Engineer: The target is a coil-containing protein from an unclassified Caudoviricetes virus, possibly just one domain of it.

Its sequence: MSNITIKEEFLAGTSFKAAITEARDLSRRMSVAYVEFQFNGVTCNIGQDADLFLAEEDYRDGATRITYA

The starting design, a 94-residue minibinder: DNSNLPTVNLEVTLIAPAKEVEKLLKGLEKAGKKGFKKALKELLKFLKKIDPEAARYIKKFVEINKGRKFKLVVIPIENGKKYTITAIIRPERN

Here is the predicted structure of the unmutated complex.
Amino acid sequence: MSNITIKEEFLAGTSFKAAITEARDLSRRMSVAYVEFQFNGVTCNIGQDADLFLAEEDYRDGATRITYA
Amino acid sequence: DNSNLPTVNLEVTLIAPAKEVEKLLKGLEKAGKKGFKKALKELLKFLKKIDPEAARYIKKFVEINKGRKFKLVVIPIENGKKYTITAIIRPERN
């Protein structure tokens, strides 16, 4: 049994919306449960069917971990 | 262009019998002087035996990033008759 993880690192200046959009697209292309990245100290795990509106809402609300699949 | 692309790593972690891991490590040692393609072949040969699904994900990752140069890192941690293996595949920026 393997554990498969895809991690992204975004360039400085990338918006949160752009980051979660790209992460969802990558999770779909790879057919993985989620893509992991750090954004301004927030740990994000974004999957193929992530509700990006809710993810943005959590980010605005100061969440330290955001996970949607 | 490439300066705007995020850095993406595929990491595969698994536990495998020491005998199979030792074969892999020997193969990787020889292949590492010959480039990523040969190293990937050794890793895929090992994974076809141990975890064919992991092999498919690696092939898919390499395909969606074709045209990029790749680096393969394999980190073995021995624990008795087994190893925990972490394989990291990283497309490099041009």

Where do they meet?

Analyst: The binder's first strand pairs with the target's N-terminal strand, while its third helix lies against the target's Met30 and neighbouring residues. All structures and binding changes here are computed predictions, not measurements.

Engineer: In the first trial, what is tyrosine in place of Asn65 likely to do to binding?

Analyst: Likely enhance it greatly, so it becomes the running best. On the third helix, Asn65 has no steady target contact, and tyrosine only grazes the target's Leu26. The binder's Ile64 gains the target's Arg29, while its Val8 loses Leu26 and its Lys60 loses a hydrogen bond to Arg29. The ring may help seat the helix, but these contacts hardly explain so large a gain.

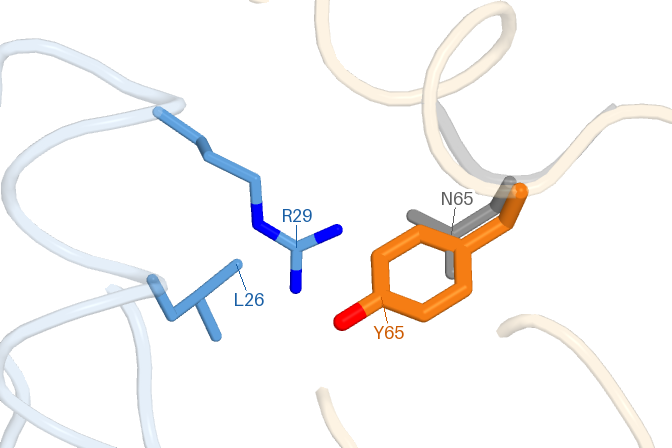
Tyrosine in place of Asn65 near the target's Leu26 and Arg29, with the old side chain gray, the new one orange and target residues blue. Dashes in these pictures mark polar contacts in a single prediction; the discussion ignores those that don't recur across predictions.

Engineer: With serine in place of Pro6 and glutamate in place of Leu40, is the binder a weaker or stronger partner?

Analyst: Stronger, the prediction says, and both carry forward. Just before the first strand, serine keeps proline's contact with the target's Phe10 and adds a hydrogen bond to Glu8. The binder's Asn2 and Leu5 also gain hydrogen bonds, to the target's Glu22 and Leu11 respectively. Position 40, on the second helix, stays off the interface. A better anchored tail may help, though neither substitution is isolated.

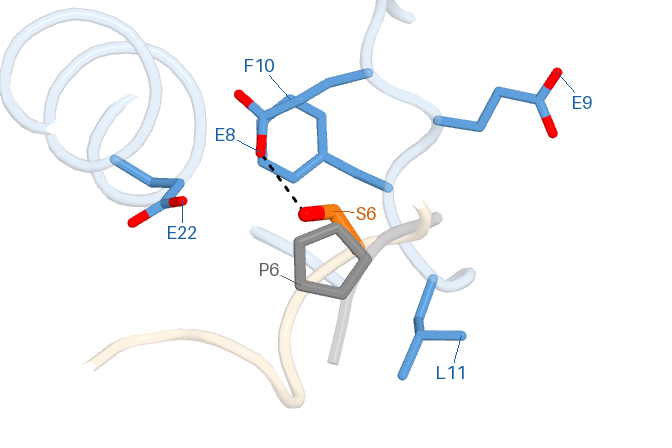
Serine in place of Pro6, with the target's Glu8, Phe10, Leu11 and Glu22.

Engineer: Is it worse than the running best with alanine in place of Leu5 and glutamate in place of both Ala54 and Lys60?

Analyst: No, predicted binding is about the same, so none is kept. In the tail, alanine trades leucine's contacts with the target's Leu11 and Glu22 for Phe10. On the third helix, Glu54 gains a hydrogen bond to the target's Ser2, while Glu60 loses lysine's bond to Ser31. Gains and losses may cancel.

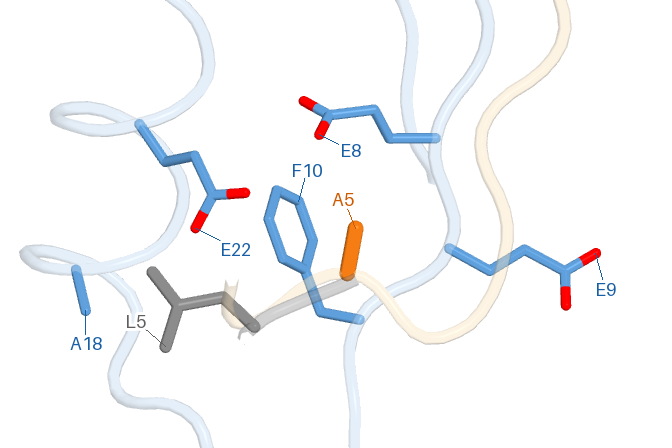
Alanine in place of Leu5, with the target's Phe10, Ala18 and Glu22.

Engineer: Does binding get worse or better with glutamate in place of Lys60 and lysine in place of Arg93?

Analyst: Worse, most likely, and both are dropped. Lys60 rests on the target's Met30 and hydrogen-bonds to Ser31, whereas the shorter, acidic glutamate only brushes Met30. Near the binder's C-terminus, either residue at 93 just skims the target's Leu11. Position 60 looks responsible, although the previous trial tolerates Glu60 in different company.

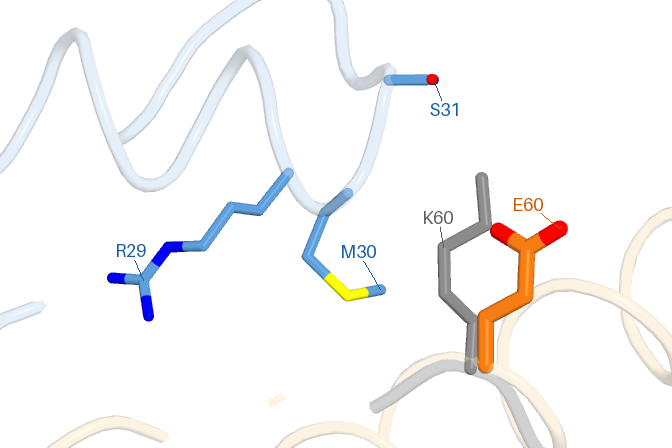
Glutamate in place of Lys60, with the target's Arg29, Met30 and Ser31.

Engineer: Does alanine in place of Gly27 make a weaker binder?

Analyst: Not weaker, just equivalent in the prediction, and it isn't kept. Neither residue on the first helix contacts the target steadily. The binder's Asn2 lets go of the target's Glu22, suggesting that contact is dispensable.

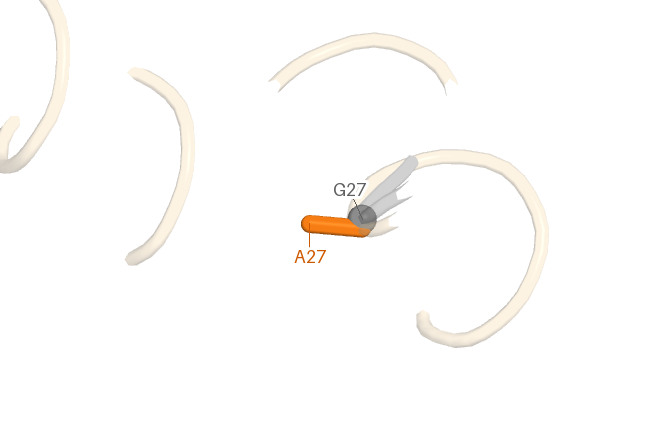
Alanine in place of Gly27, with no target residue close enough to draw.

Engineer: Are isoleucine in place of Leu10 and lysine in place of Tyr57 favourable?

Analyst: No, the pair is predicted to be very unfavourable and is discarded. On the first strand, isoleucine keeps leucine's contact with the target's Ile6 and adds Ile4. On the third helix, Tyr57 covers the target's Ile4, Met30 and Val32 and hydrogen-bonds to the Ser31 backbone. Lysine still bonds to the backbone but loses Val32. A flexible, charged chain probably covers this greasy patch poorly, though isoleucine may share the blame.

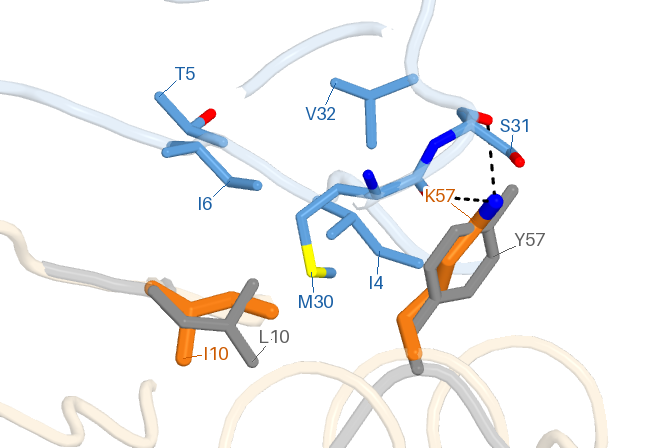
Lysine in place of Tyr57 and isoleucine in place of Leu10, with the target's Ile4, Ile6, Met30, Ser31 and Val32.

Engineer: What are tryptophan in place of Val12 and tyrosine in place of Phe61 likely to do?

Analyst: Likely diminish binding sharply, so neither stays. Strand position 12 still touches the target's Ile4 and helix position 61 still touches Met30, but the binder's Tyr57 loses Met30. Both new side chains are larger and may crowd a closely fitted interface.

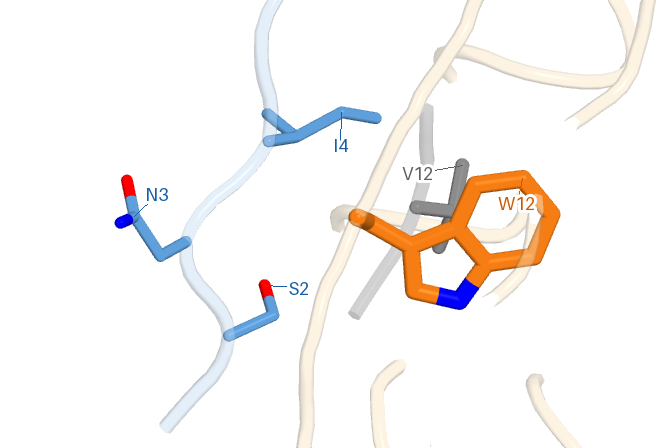
Tryptophan in place of Val12, with the target's Ser2, Asn3 and Ile4.

Engineer: Does serine in place of Leu10 give a weaker or stronger partner?

Analyst: Much weaker, by prediction, so leucine stays. Leucine lies against the target's Ile6, while serine hardly reaches even Thr5, and the binder's tail rearranges. This substitution comes alone, making it good evidence that position 10 needs nonpolar bulk.

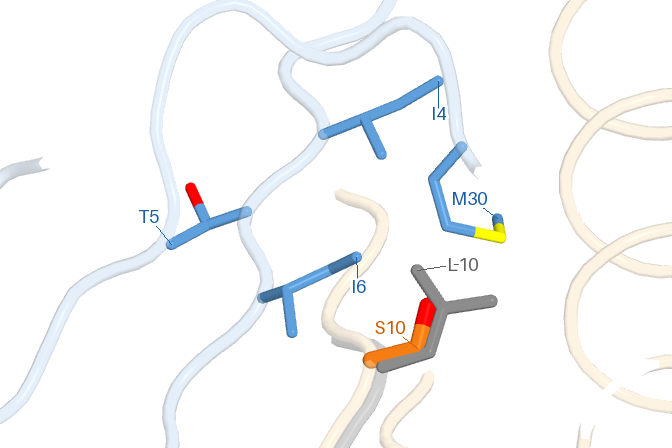
Serine in place of Leu10, with the target's Ile4, Thr5, Ile6 and Met30.

Engineer: Is the binder worse than the running best with tyrosine in place of Arg93?

Analyst: No, it is expected to bind about the same, and arginine stays. Tyrosine gives up a marginal touch on the target's Leu11, so this loop position seems to contribute little here. The binder's Leu10 also loses its contact with the target's Ile6, without evident cost.

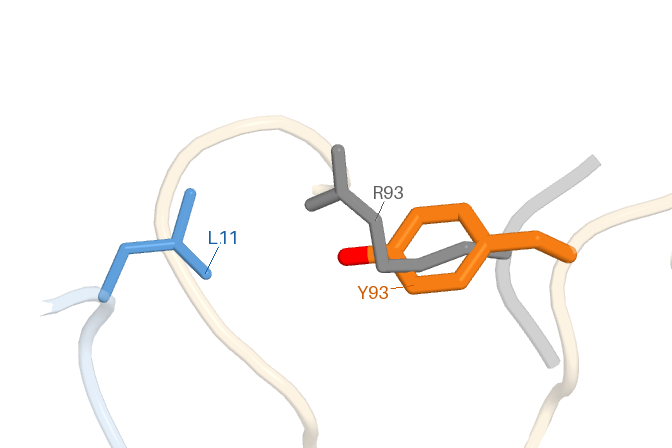
Tyrosine in place of Arg93, with the target's Leu11.

Engineer: Does binding get worse or better with proline in place of both Ser6 and Val8, and lysine in place of Thr7?

Analyst: Far worse, most likely, and all are dropped. Pro6 loses serine's contacts with the target's Glu8, and the tail loses its bonds to Glu22 and Leu11. Lys7 keeps the backbone bond to the target's Glu9, and Pro8 keeps valine's contacts with Glu8 and Leu26. Proline lacks a backbone NH and fits strands poorly, so Pro8 is a plausible but unproven culprit.

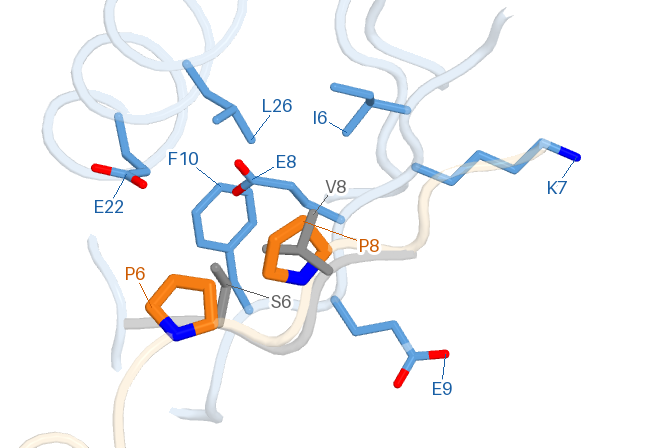
Proline in place of Ser6 and Val8, with the target's Glu8, Phe10, Glu22 and Leu26.

Engineer: Do valine in place of Asn4, isoleucine in place of Leu14 and valine in place of Tyr57 make a weaker binder?

Analyst: Yes, weaker in the prediction, so none is kept. Val4 gives the tail new packing against the target's Phe10, Ala18 and Glu22, and Ile14 keeps the strand's contact with Ser2. Val57, however, reaches only Ile4, losing Met30, Val32 and the Ser31 bond. Valine is probably too short to stand in for the ring.

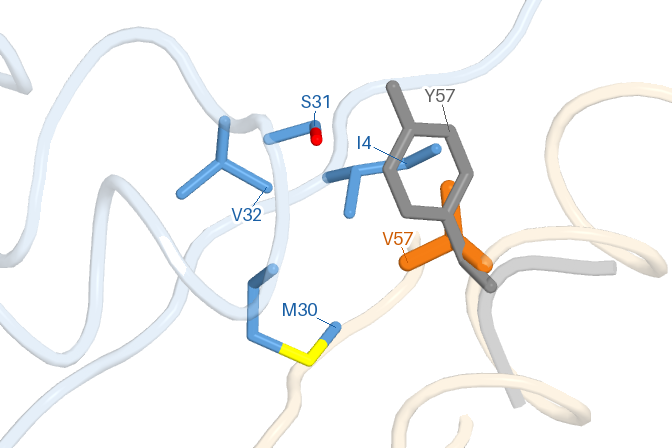
Valine in place of Tyr57, with the target's Ile4, Met30, Ser31 and Val32.

Engineer: Are proline in place of Ser6, alanine in place of Val8 and asparagine in place of Gly35 favourable?

Analyst: Yes, predicted to be favourable, and this becomes the running best. Pro6 gives up serine's hydrogen bond but nestles against the target's Glu8, Phe10 and Glu22. Ala8 keeps Glu8 and releases Leu26, which the binder's Ile64 now reaches, and the binder's Arg90 forms a salt bridge with the target's Glu9. Loop position 35 stays off the interface. The smaller alanine may let the helix settle closer, though no substitution is isolated. The tail's bonds to Glu22 and Leu11 vanish here too, so neither that loss nor Pro6 alone seems to explain the earlier drop with two prolines.

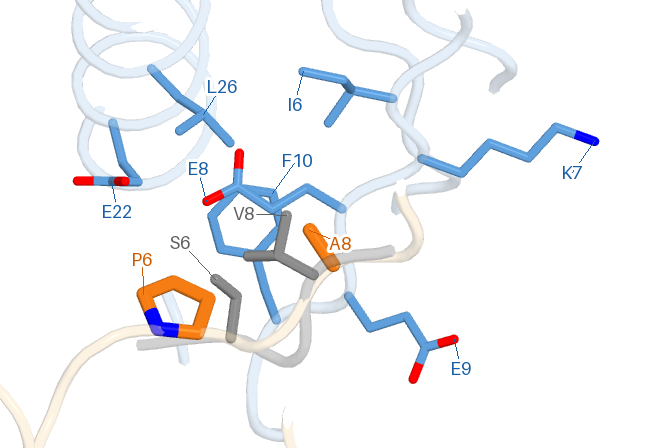
Proline in place of Ser6 and alanine in place of Val8, with the target's Glu8, Phe10, Glu22 and Leu26.

Engineer: What are glutamate in place of Asn9 and alanine in place of Leu14 likely to do?

Analyst: Likely diminish binding, so both are dropped. Glu9 keeps the strand's backbone bond to the target's Lys7, but the binder's Glu11 loses its salt bridge to that lysine. Alanine also gives up most of leucine's contact with the target's Ser2. Either loss could matter, and a new salt bridge from the binder's Arg93 to the target's Glu9 apparently fails to compensate.

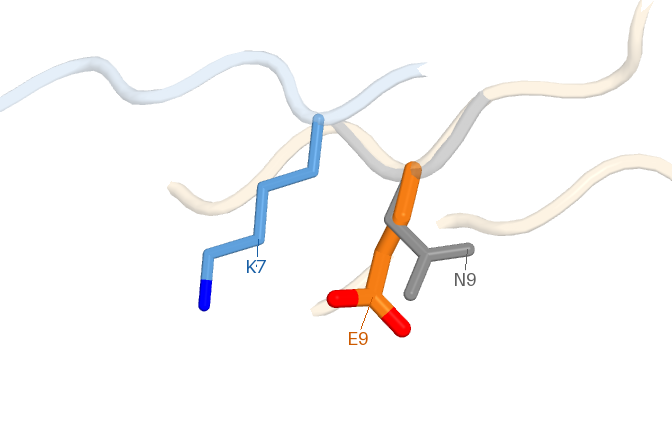
Glutamate in place of Asn9, with the target's Lys7.

Engineer: With methionine in place of Ile50, lysine in place of Tyr57 and tyrosine in place of Phe70, is it a weaker or stronger partner?

Analyst: Weaker, the prediction suggests, and none carries forward. Positions 50 and 70, on the second helix and second strand, have no steady target contact. Lys57 again misses the target's Val32, and the binder's Val12 loses the target's Ile4. Every variant lacking Tyr57 fares worse, which points to the ring, although it never changes alone.

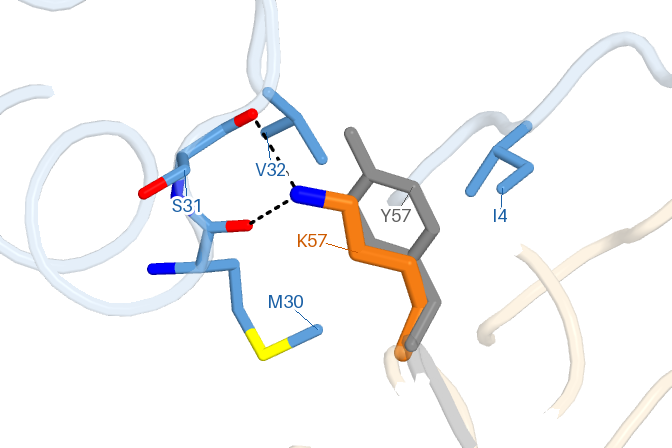
Lysine in place of Tyr57, with the target's Ile4, Met30, Ser31 and Val32.

Engineer: Is the binder worse with glutamine in place of Asn94?

Analyst: No, computed binding is about the same, and asparagine stays. Neither amide at the binder's C-terminus contacts the target steadily.

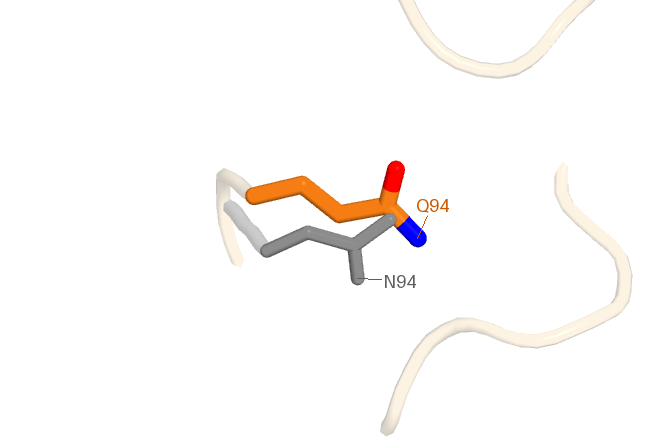
Glutamine in place of Asn94, with no target residue close enough to draw.

Engineer: Does binding get worse or better with threonine in place of Asn9?

Analyst: Most likely neither, so it isn't kept. The backbone bond to the target's Lys7 survives, as it does with glutamate. The binder's Glu11 packs less against that lysine but keeps its salt bridge. Position 9 seems to work mainly through its backbone.

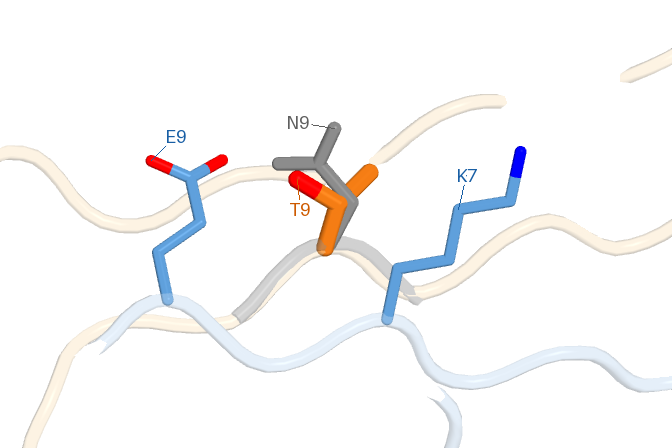
Threonine in place of Asn9, with the target's Lys7 and Glu9.

Engineer: Does threonine in place of Ile15 make a weaker binder?

Analyst: Not weaker, just equivalent by prediction, and isoleucine stays. At the end of the first strand, it only grazes the target's Met1, so threonine has little contact to lose.

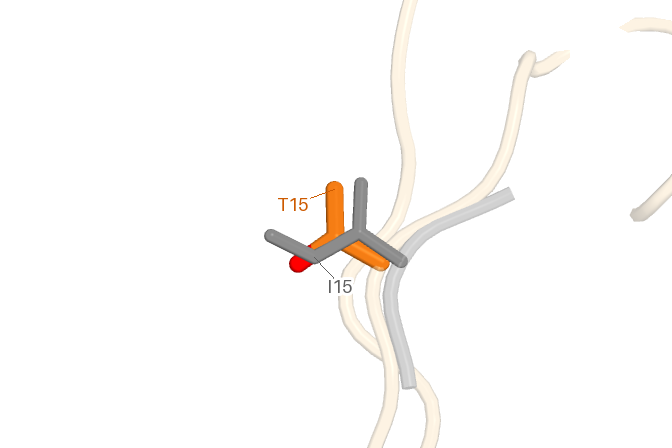
Threonine in place of Ile15, with no target residue close enough to draw.

Engineer: Which design is best overall?

Analyst: The one from the twelfth trial, predicted to bind far better than the start. It carries Ala8, Asn35, Glu40 and Tyr65, with the original Pro6 restored.

Its sequence: DNSNLPTANLEVTLIAPAKEVEKLLKGLEKAGKKNFKKAEKELLKFLKKIDPEAARYIKKFVEIYKGRKFKLVVIPIENGKKYTITAIIRPERN

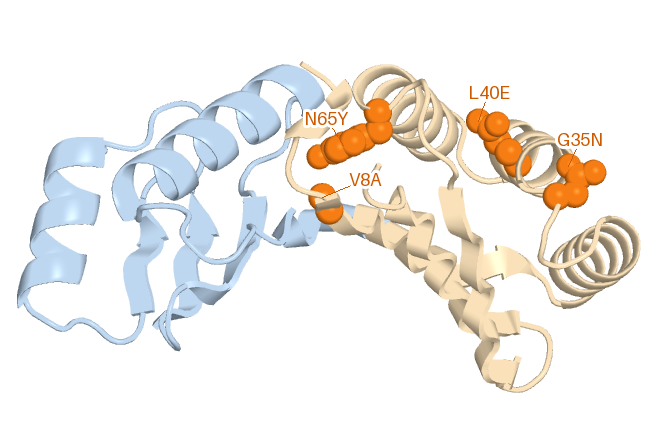
The final complex, with the target pale blue, the binder pale orange and side chains that differ from the start as orange spheres.

Engineer: What does this target want from a binder?

Analyst: The predictions favor a strand whose positions 7, 9, 11 and 13 pair through the backbone with the target's Glu9, Lys7, Thr5 and Asn3. Between them, the binder's Leu10 and Val12 supply moderate nonpolar bulk against the target's Ile6 and Ile4, and alanine suits position 8 in the best combination. Around the edges, the binder's Glu11 and Arg90 form salt bridges with the target's Lys7 and Glu9, while its Leu14 and Asp51 hold Ser2.

On the third helix, they favor Tyr57 spanning the target's Ile4, Met30 and Val32, with Lys60, Phe61 and Ile64 gathered around Met30. Tyrosine at 65 gives the clearest single gain, despite little direct contact.

They argue against a small polar residue at 10 and, less certainly because those substitutions come in groups, against proline within the strand, extra bulk at 12 and 61, and losing the ring at 57.